User: An exposed phenylalanine on a strand marks this site on the target, a DUF1840 domain-containing protein from Vibrio.

The target sequence is: MLVIFSCKNHASVIMFGDIAQEMIRMMGHSGTVPSAILSPNIPEALEKLKSALENEKIQYLNNIETHEEDEGSEQPVSIFIRAYPLLELLNSAAEGECDVMWDTL

The starting minibinder is: SKKVEKLLKEAKKYIEESKEELKKAGDDAEERQKVSVKYGSKLLDVIDELLKLPGQLKKILNIFEELAKSKEGKEVLRAFQGEYLYVKFLVANN

Here is the predicted structure of the unmutated complex.
Amino acid sequence: MLVIFSCKNHASVIMFGDIAQEMIRMMGHSGTVPSAILSPNIPEALEKLKSALENEKIQYLNNIETHEEDEGSEQPVSIFIRAYPLLELLNSAAEGECDVMWDTL
Amino acid sequence: SKKVEKLLKEAKKYIEESKEELKKAGDDAEERQKVSVKYGSKLLDVIDELLKLPGQLKKILNIFEELAKSKEGKEVLRAFQGEYLYVKFLVANN
Repeated sequence: MLVIFSCKNHASVIMFGDIAQEMIRMMGHSGTVPSAILSPNIPEALEKLKSALENEKIQYLNNIETHEEDEGSEQPVSIFIRAYPLLELLNSAAEGECDVMWDTL
Repeated sequence: SKKVEKLLKEAKKYIEESKEELKKAGDDAEERQKVSVKYGSKLLDVIDELLKLPGQLKKILNIFEELAKSKEGKEVLRAFQGEYLYVKFLVANN
């Protein structure tokens, strides 16, 4: 499943559906697809996503320190790389006061 | 394998079709967006299938690099730049 994120003032971002739903939940949304966040709520969603990604990084570093790794888990560095285009779209939407919408492709 | 070869042929086909359709769209920004989303979806579906198979990361990277060789292909690639950078990271660290 693919998910497309759209706002009026930025090129659309396409992600694989499982990582897209994880990002949507990190934004403080239920993870429902399709859905949207209205422009007044975008700054809060952006900050929630940033905080959630930072918390993932902190938890990963703590696990390394204890030498306990879940071999099936995706590395937090890779989740930040995948999130970056969505962060840019959300920044653009916050600056332009545009709604952000997402749907399946 | 036969499945991998089929998927690579589909990817090459979609890359070439996307370039042709973008050239036909010309200066029509709305049509270019529609074409980019259409072929981005088709290419990522192929890449998703390849990701389910062991040992295909370098082949997946080659699909992205082939797409990035043209102005038209870079336009399509822009919509899923994060997945491209992710695969580059994985190849560099394996």

How do they meet?

Model: That residue is the target's Phe16. Binder helix 2 lies over it and the neighbouring strand residues Leu2, Ile4 and Ile14. Binder helix 4 also meets Ile14, while helix 5 reaches a target helix bearing Val77, Ser78, Ile81 and Arg82. All structures and binding outcomes here are computer predictions, not measurements.

User: The binder's Leu44 rests against target Leu2, Ile14 and Phe16. What does Leu44Glu do?

Model: Computed binding goes down sharply, and no reliable pose emerges. The likely cause is the cost of burying a charge among hydrophobic side chains. The starting design remains the current lead.

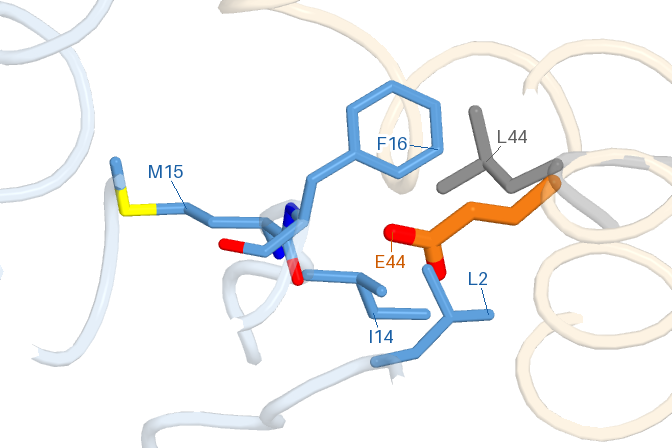
Leu44Glu is laid onto the earlier pose, with the old side chain gray, the new one orange, and target Leu2, Ile14, Met15 and Phe16 blue. These views use one predicted model apiece and draw its polar contacts as dashes; a bond that most other predictions lack is treated as absent in the text.

User: Ala79, in binder helix 4, touches target Ile14, and their backbones share a hydrogen bond. What about Ala79Tyr?

Model: Predicted affinity increases, making this mutant the current lead. Tyrosine keeps both interactions and also lies against target Ser12, which loses its hydrogen bond to binder Gln33. Covering more of the strand probably outweighs that loss.

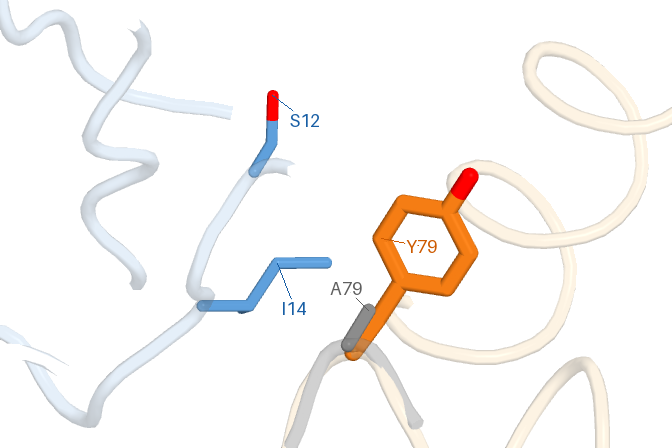
Ala79Tyr is shown with target Ser12 and Ile14.

User: Back at the binder leucine over target Leu2, Ile14 and Phe16, how does Leu44His fare?

Model: It is predicted to diminish binding greatly, and the binder cannot be placed with confidence. Histidine's flat, polar ring seems a poor match for this oily patch, even without a full charge.

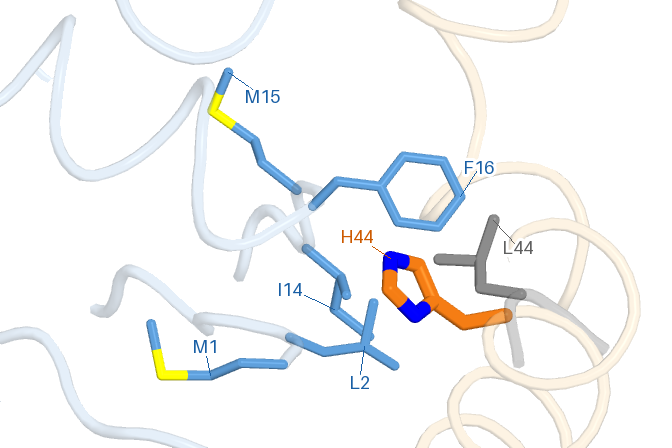
Leu44His is overlaid on the earlier pose beside target Leu2, Ile14 and Phe16.

User: In the current lead, Val37 of helix 2 contacts target Ile4 and Leu105. What happens with Val37Lys?

Model: Predicted affinity decreases steeply, leaving no dependable pose, so valine stays. A long, charged lysine presumably fits badly where a compact hydrocarbon meets two hydrophobic neighbours.

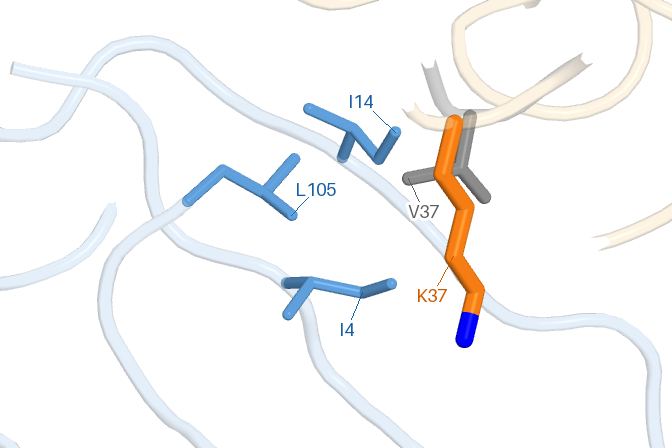
Val37Lys appears with target Ile4, Ile14 and Leu105.

User: And Leu44Ala, at the binder's contact with target Leu2, Ile14 and Phe16?

Model: Computed binding goes far down, again without a trustworthy pose. Alanine adds no polarity, which suggests that this position needs leucine's bulk as well as its hydrophobic character.

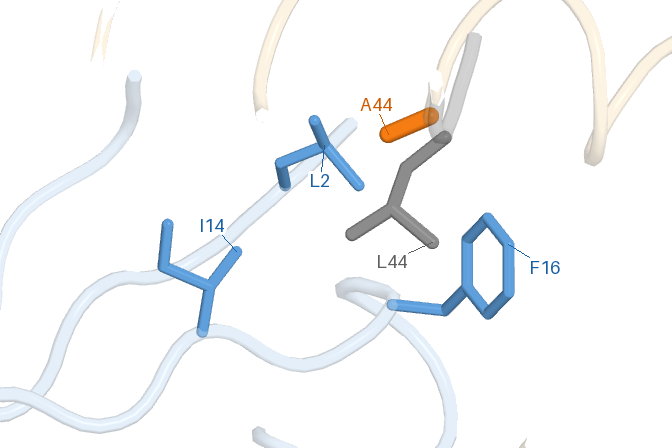
Leu44Ala is superimposed on the earlier pose near target Leu2, Ile14 and Phe16.

User: The binder's Tyr79 covers target Ser12 and Ile14. What does Tyr79Trp give?

Model: A large decrease in predicted affinity, so tyrosine is kept. There is no convincing pose to inspect, but the fused rings may be too broad to fit while the two backbones stay hydrogen bonded.

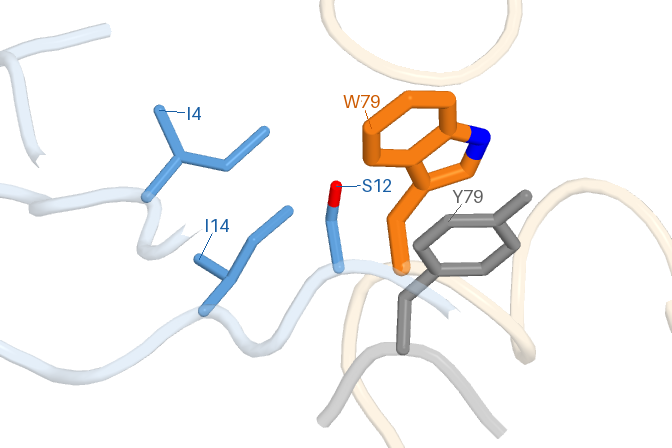
Tyr79Trp is drawn with target Ile4, Ser12 and Ile14.

User: Ile47, in binder helix 2, only grazes target Phe16. How about Ile47Met?

Model: This swap is predicted to diminish binding severely, and the binder's placement becomes uncertain. So faint a contact does not explain the result, though the longer methionine might disturb the binder's own packing.

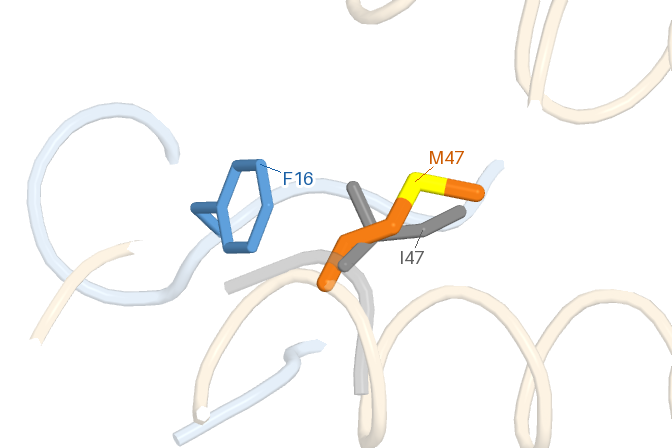
Ile47Met is shown beside target Phe16.

User: Binder Asp48 lies against target Phe16, and Leu85 in helix 5 brushes target Ile81. What comes of Asp48Glu+Leu85Met?

Model: Computed binding goes up, and both swaps enter the current lead. Glu48 still meets Phe16 and adds a hydrogen bond to the backbone of target Met1, while Met85 only skims Ile81. Glutamate's extra reach may help, but neither swap can be credited separately.

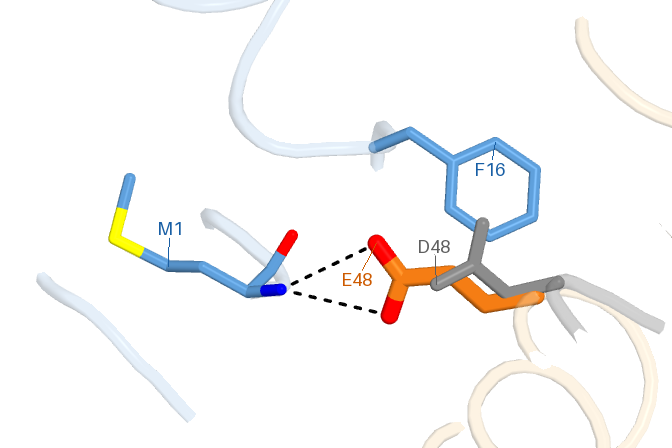
Asp48Glu appears with target Met1 and Phe16.

User: Asp45, in binder helix 2, hardly reaches target Leu2. What does Asp45Arg do?

Model: It is predicted to boost binding and is carried forward. Arginine lies along Leu2 and hydrogen bonds to the backbone of Leu105, the target's last residue. Its hydrocarbon stem and polar tip plausibly suit the rim of a hydrophobic patch.

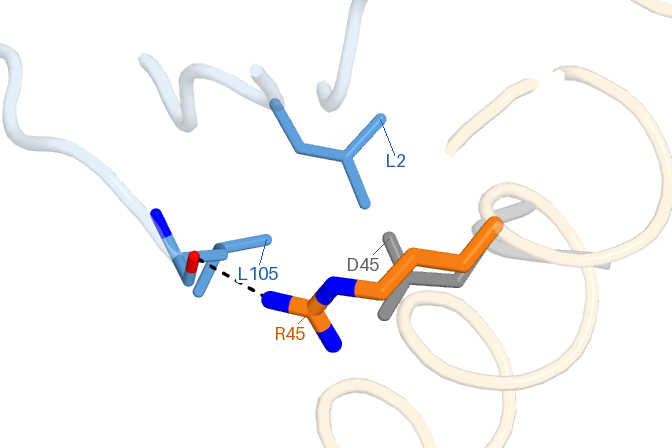
Asp45Arg is drawn with target Leu2 and Leu105.

User: In binder helix 5, Phe89 sits on target Val77, Ser78 and Ile81. What about Phe89Tyr?

Model: Predicted affinity is about the same, so phenylalanine stays. Tyrosine preserves the packing and adds a hydrogen bond to target Gln75, which may merely replace bonds both groups would make with water.

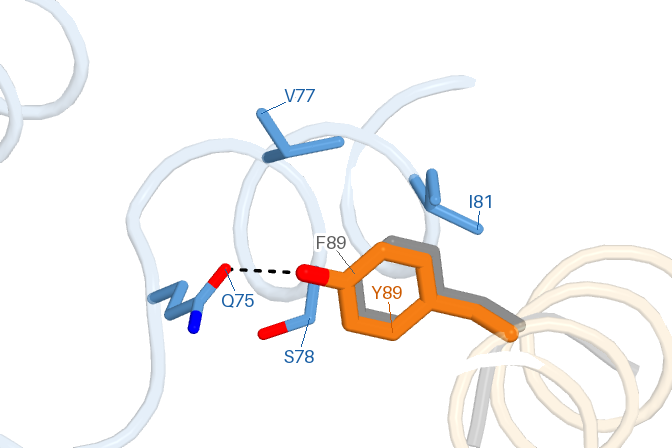
Phe89Tyr is shown among target Gln75, Val77, Ser78 and Ile81.

User: Tyr86, on the same binder helix, leans on target Ser78 and Arg82. How does Tyr86Glu compare?

Model: Computed binding goes down, and the mutant is set aside. Glutamate touches both residues, with a hydrogen bond to Ser78 and a salt bridge to Arg82. These may not repay the loss of the ring and the cost of stripping water from a carboxylate.

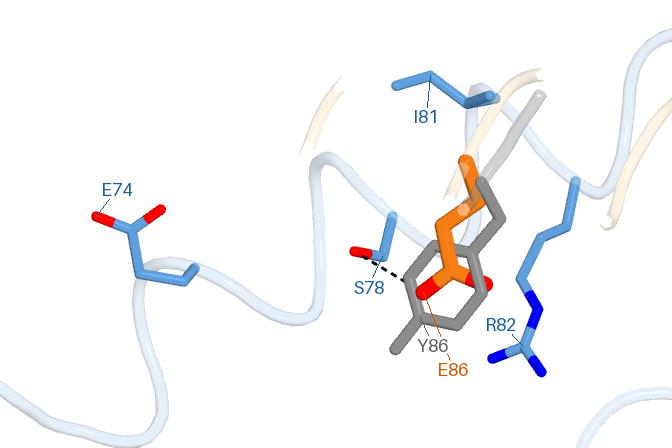
Tyr86Glu appears with target Glu74, Ser78, Ile81 and Arg82.

User: And Tyr86Arg, at that same contact with target Ser78 and Arg82?

Model: Predicted binding hardly moves, and tyrosine remains. Arginine forms a salt bridge with target Glu74 but lies against the like-charged Arg82, and binder Glu83 loses its hydrogen bond to the backbone of target Phe16. The gains and losses appear to cancel.

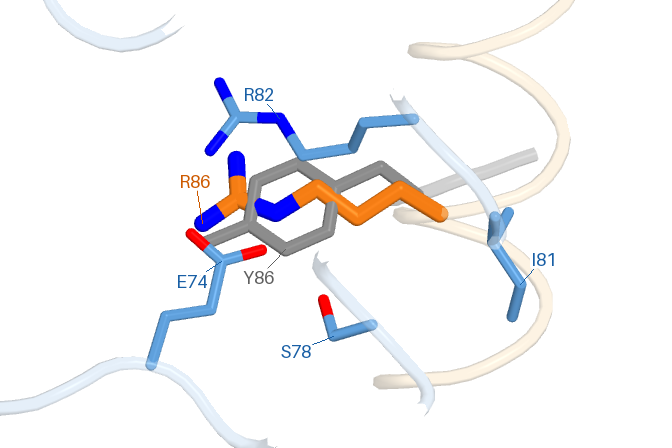
Tyr86Arg is drawn with target Glu74, Ser78, Ile81 and Arg82.

User: In the current lead, Ile47 now rests against target Phe16. What happens with Ile47Val?

Model: Predicted affinity increases, and valine joins the current lead. It keeps the Phe16 contact, while elsewhere binder Tyr86 gains a hydrogen bond to target Glu74. The smaller branched side chain may let the binder settle differently, though the local contacts do not show why.

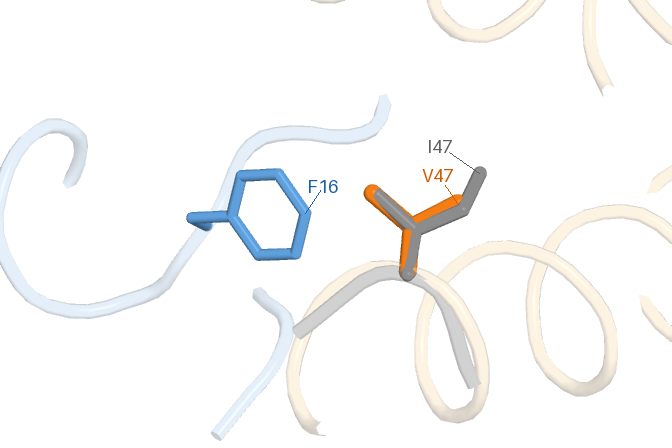
Ile47Val is shown next to target Phe16.

User: Binder Glu48 bonds to the target's Met1 backbone and touches Phe16, while binder Gln81 just brushes target Pro85. What about Glu48Leu+Gln81Thr?

Model: Computed binding stays roughly level, and neither swap is kept. Leu48 trades the hydrogen bond for contact with target Leu2 while retaining Phe16, and Thr81 still scarcely meets Pro85. Hydrophobic packing may stand in for the polar bond.

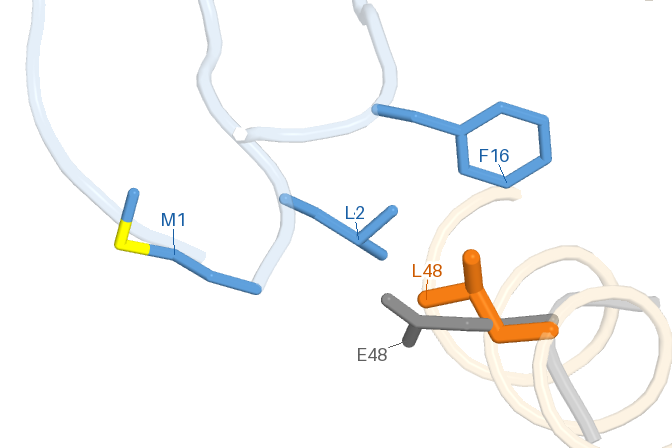
Glu48Leu appears with target Met1, Leu2 and Phe16.

User: Binder Leu44 covers target Leu2, Ile14 and Phe16, and binder Tyr79 covers Ser12 and Ile14. What does Leu44Ala+Tyr79Arg do?

Model: The pair is predicted to diminish binding greatly. Ala44 reaches only Leu2, while Arg79 keeps the Ile14 interactions and hydrogen bonds to the Ser12 backbone. Binder Val37 also parts from target Leu105, and binder Tyr86 from target Glu74. Given its earlier effect alone, Leu44Ala could account for the drop, leaving arginine's role unclear.

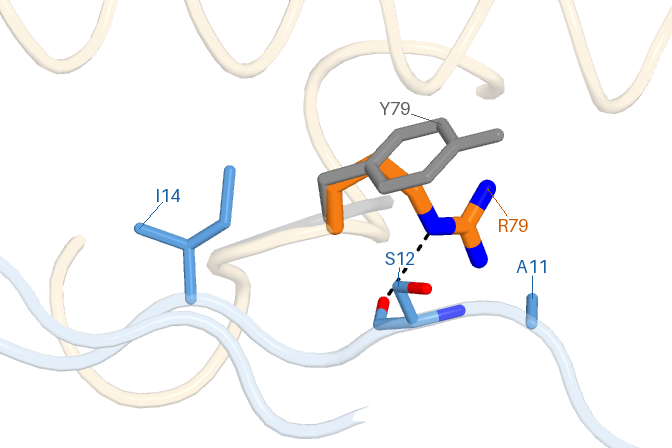
Tyr79Arg is drawn with target Ala11, Ser12 and Ile14.

User: Ser41, in binder helix 2, makes glancing contact with target Leu2 and Leu105. How does Ser41Ala fare?

Model: Predicted affinity is essentially unchanged, so serine stays. Alanine settles against Leu105, but binder Tyr86 loses its hydrogen bond to target Glu74, perhaps offsetting a small gain in packing.

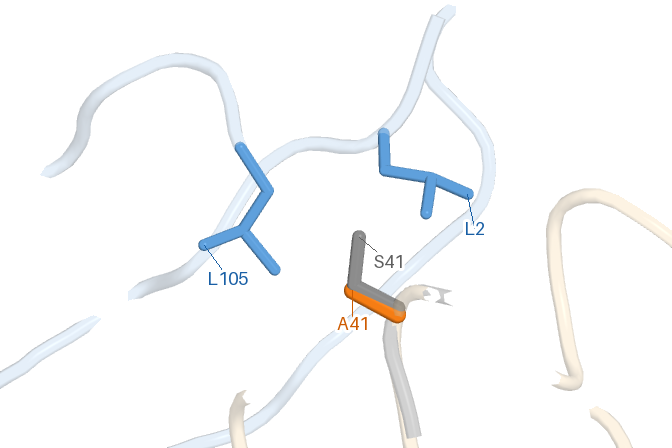
Ser41Ala is shown with target Leu2 and Leu105.

User: Lys38 in binder helix 2 has no lasting target contact, while Tyr79 lies on target Ser12 and Ile14. What comes of Lys38Gly+Tyr79Leu?

Model: Computed binding holds about steady, and the current lead stands. Leu79 keeps both contacts and the backbone hydrogen bond, and Gly38 finds no steady partner either. An aromatic ring therefore seems dispensable at 79, although the paired swap limits that inference.

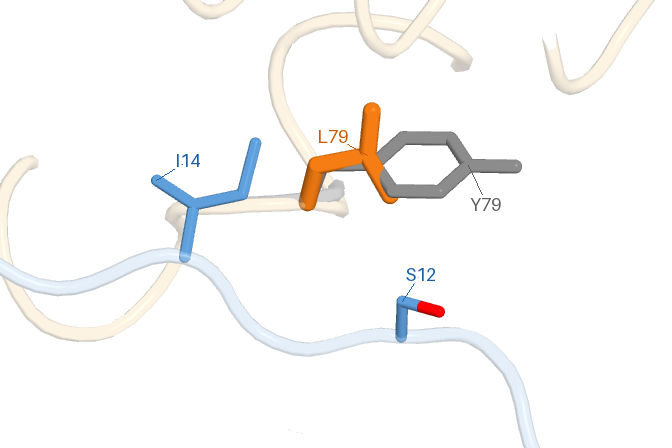
Tyr79Leu appears beside target Ser12 and Ile14.

User: What about Glu48Ile alone, where the binder's glutamate meets target Phe16 and the Met1 backbone?

Model: There is little change in predicted affinity, so glutamate is retained. Isoleucine contacts target Leu2 and Phe16, but the hydrogen bond goes and binder Leu51 loses touch with Phe16. This position apparently accepts either polar or hydrophobic contacts.

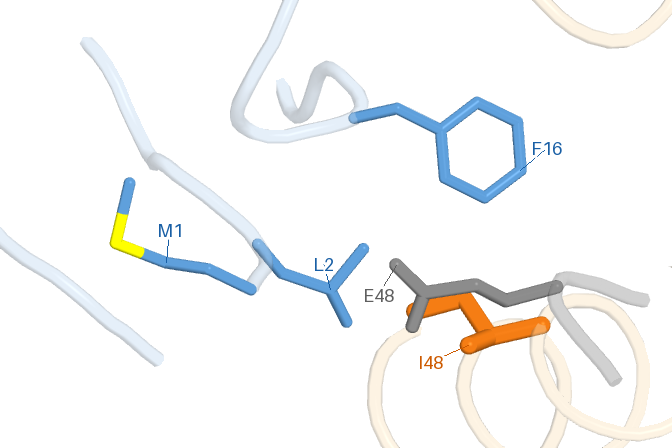
Glu48Ile is drawn with target Met1, Leu2 and Phe16.

User: Binder Leu51 touches target Phe16, and Gly82 in binder helix 5 skims target Ile81, Arg82 and Pro85. What does Leu51Phe+Gly82Asn give?

Model: Computed binding goes down a long way. Phe51 still meets Phe16 and Asn82 presses on target Arg82 and Pro85, but binder Glu83 loses its hydrogen bond to the Phe16 backbone. Added bulk may wedge the surfaces apart, and either swap could be responsible.

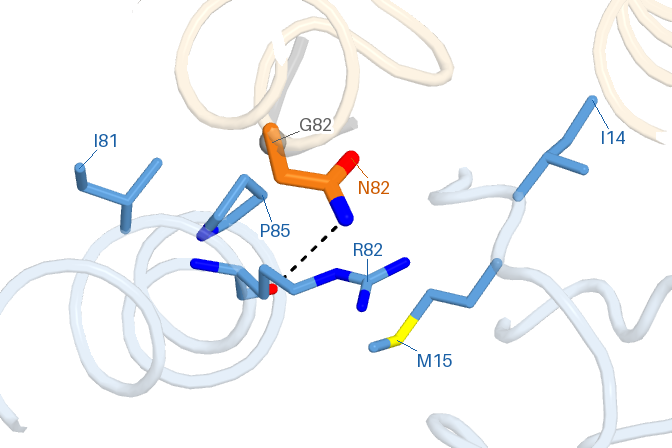
Gly82Asn is shown with target Ile14, Met15, Ile81, Arg82 and Pro85.

User: Which design ranks highest overall?

Model: It is Asp45Arg+Ile47Val+Asp48Glu+Ala79Tyr+Leu85Met, with a confidently modelled interface and predicted binding far above that of the start.

Its sequence is: SKKVEKLLKEAKKYIEESKEELKKAGDDAEERQKVSVKYGSKLLRVVEELLKLPGQLKKILNIFEELAKSKEGKEVLRYFQGEYMYVKFLVANN

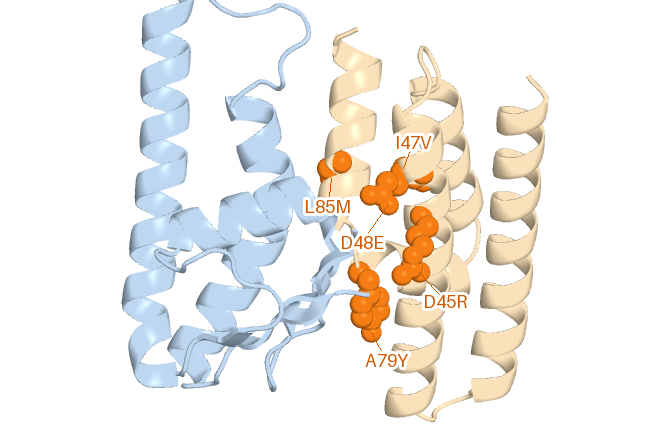
The final complex shows the target in pale blue and the binder in pale orange, with side chains that differ from the start as orange spheres.

User: So what does this target want from a binder?

Model: The predictions favor well-fitted hydrophobic cover for its strands. Binder Leu44 spans target Leu2, Ile14 and Phe16, binder Val37 meets target Ile4 and Leu105, and the binder's compact Val47 and its Leu51 add to the cover on Phe16. Binder position 79 bonds to the target's Ile14 backbone and favors tyrosine, or possibly leucine, reaching across to Ser12.

At the rim, they favor arginine at binder position 45, while 48 accepts glutamate or a branched hydrocarbon. Against the target helix, binder Glu83 pairs with Arg82, position 86 takes tyrosine or arginine, and 89 takes phenylalanine or tyrosine.

They disfavor polar or very small side chains at binder position 44, lysine at 37, methionine at 47, tryptophan at 79, glutamate at 86, and enlarging 51 and 82 together. An added hydrogen bond or salt bridge does not by itself ensure higher predicted affinity.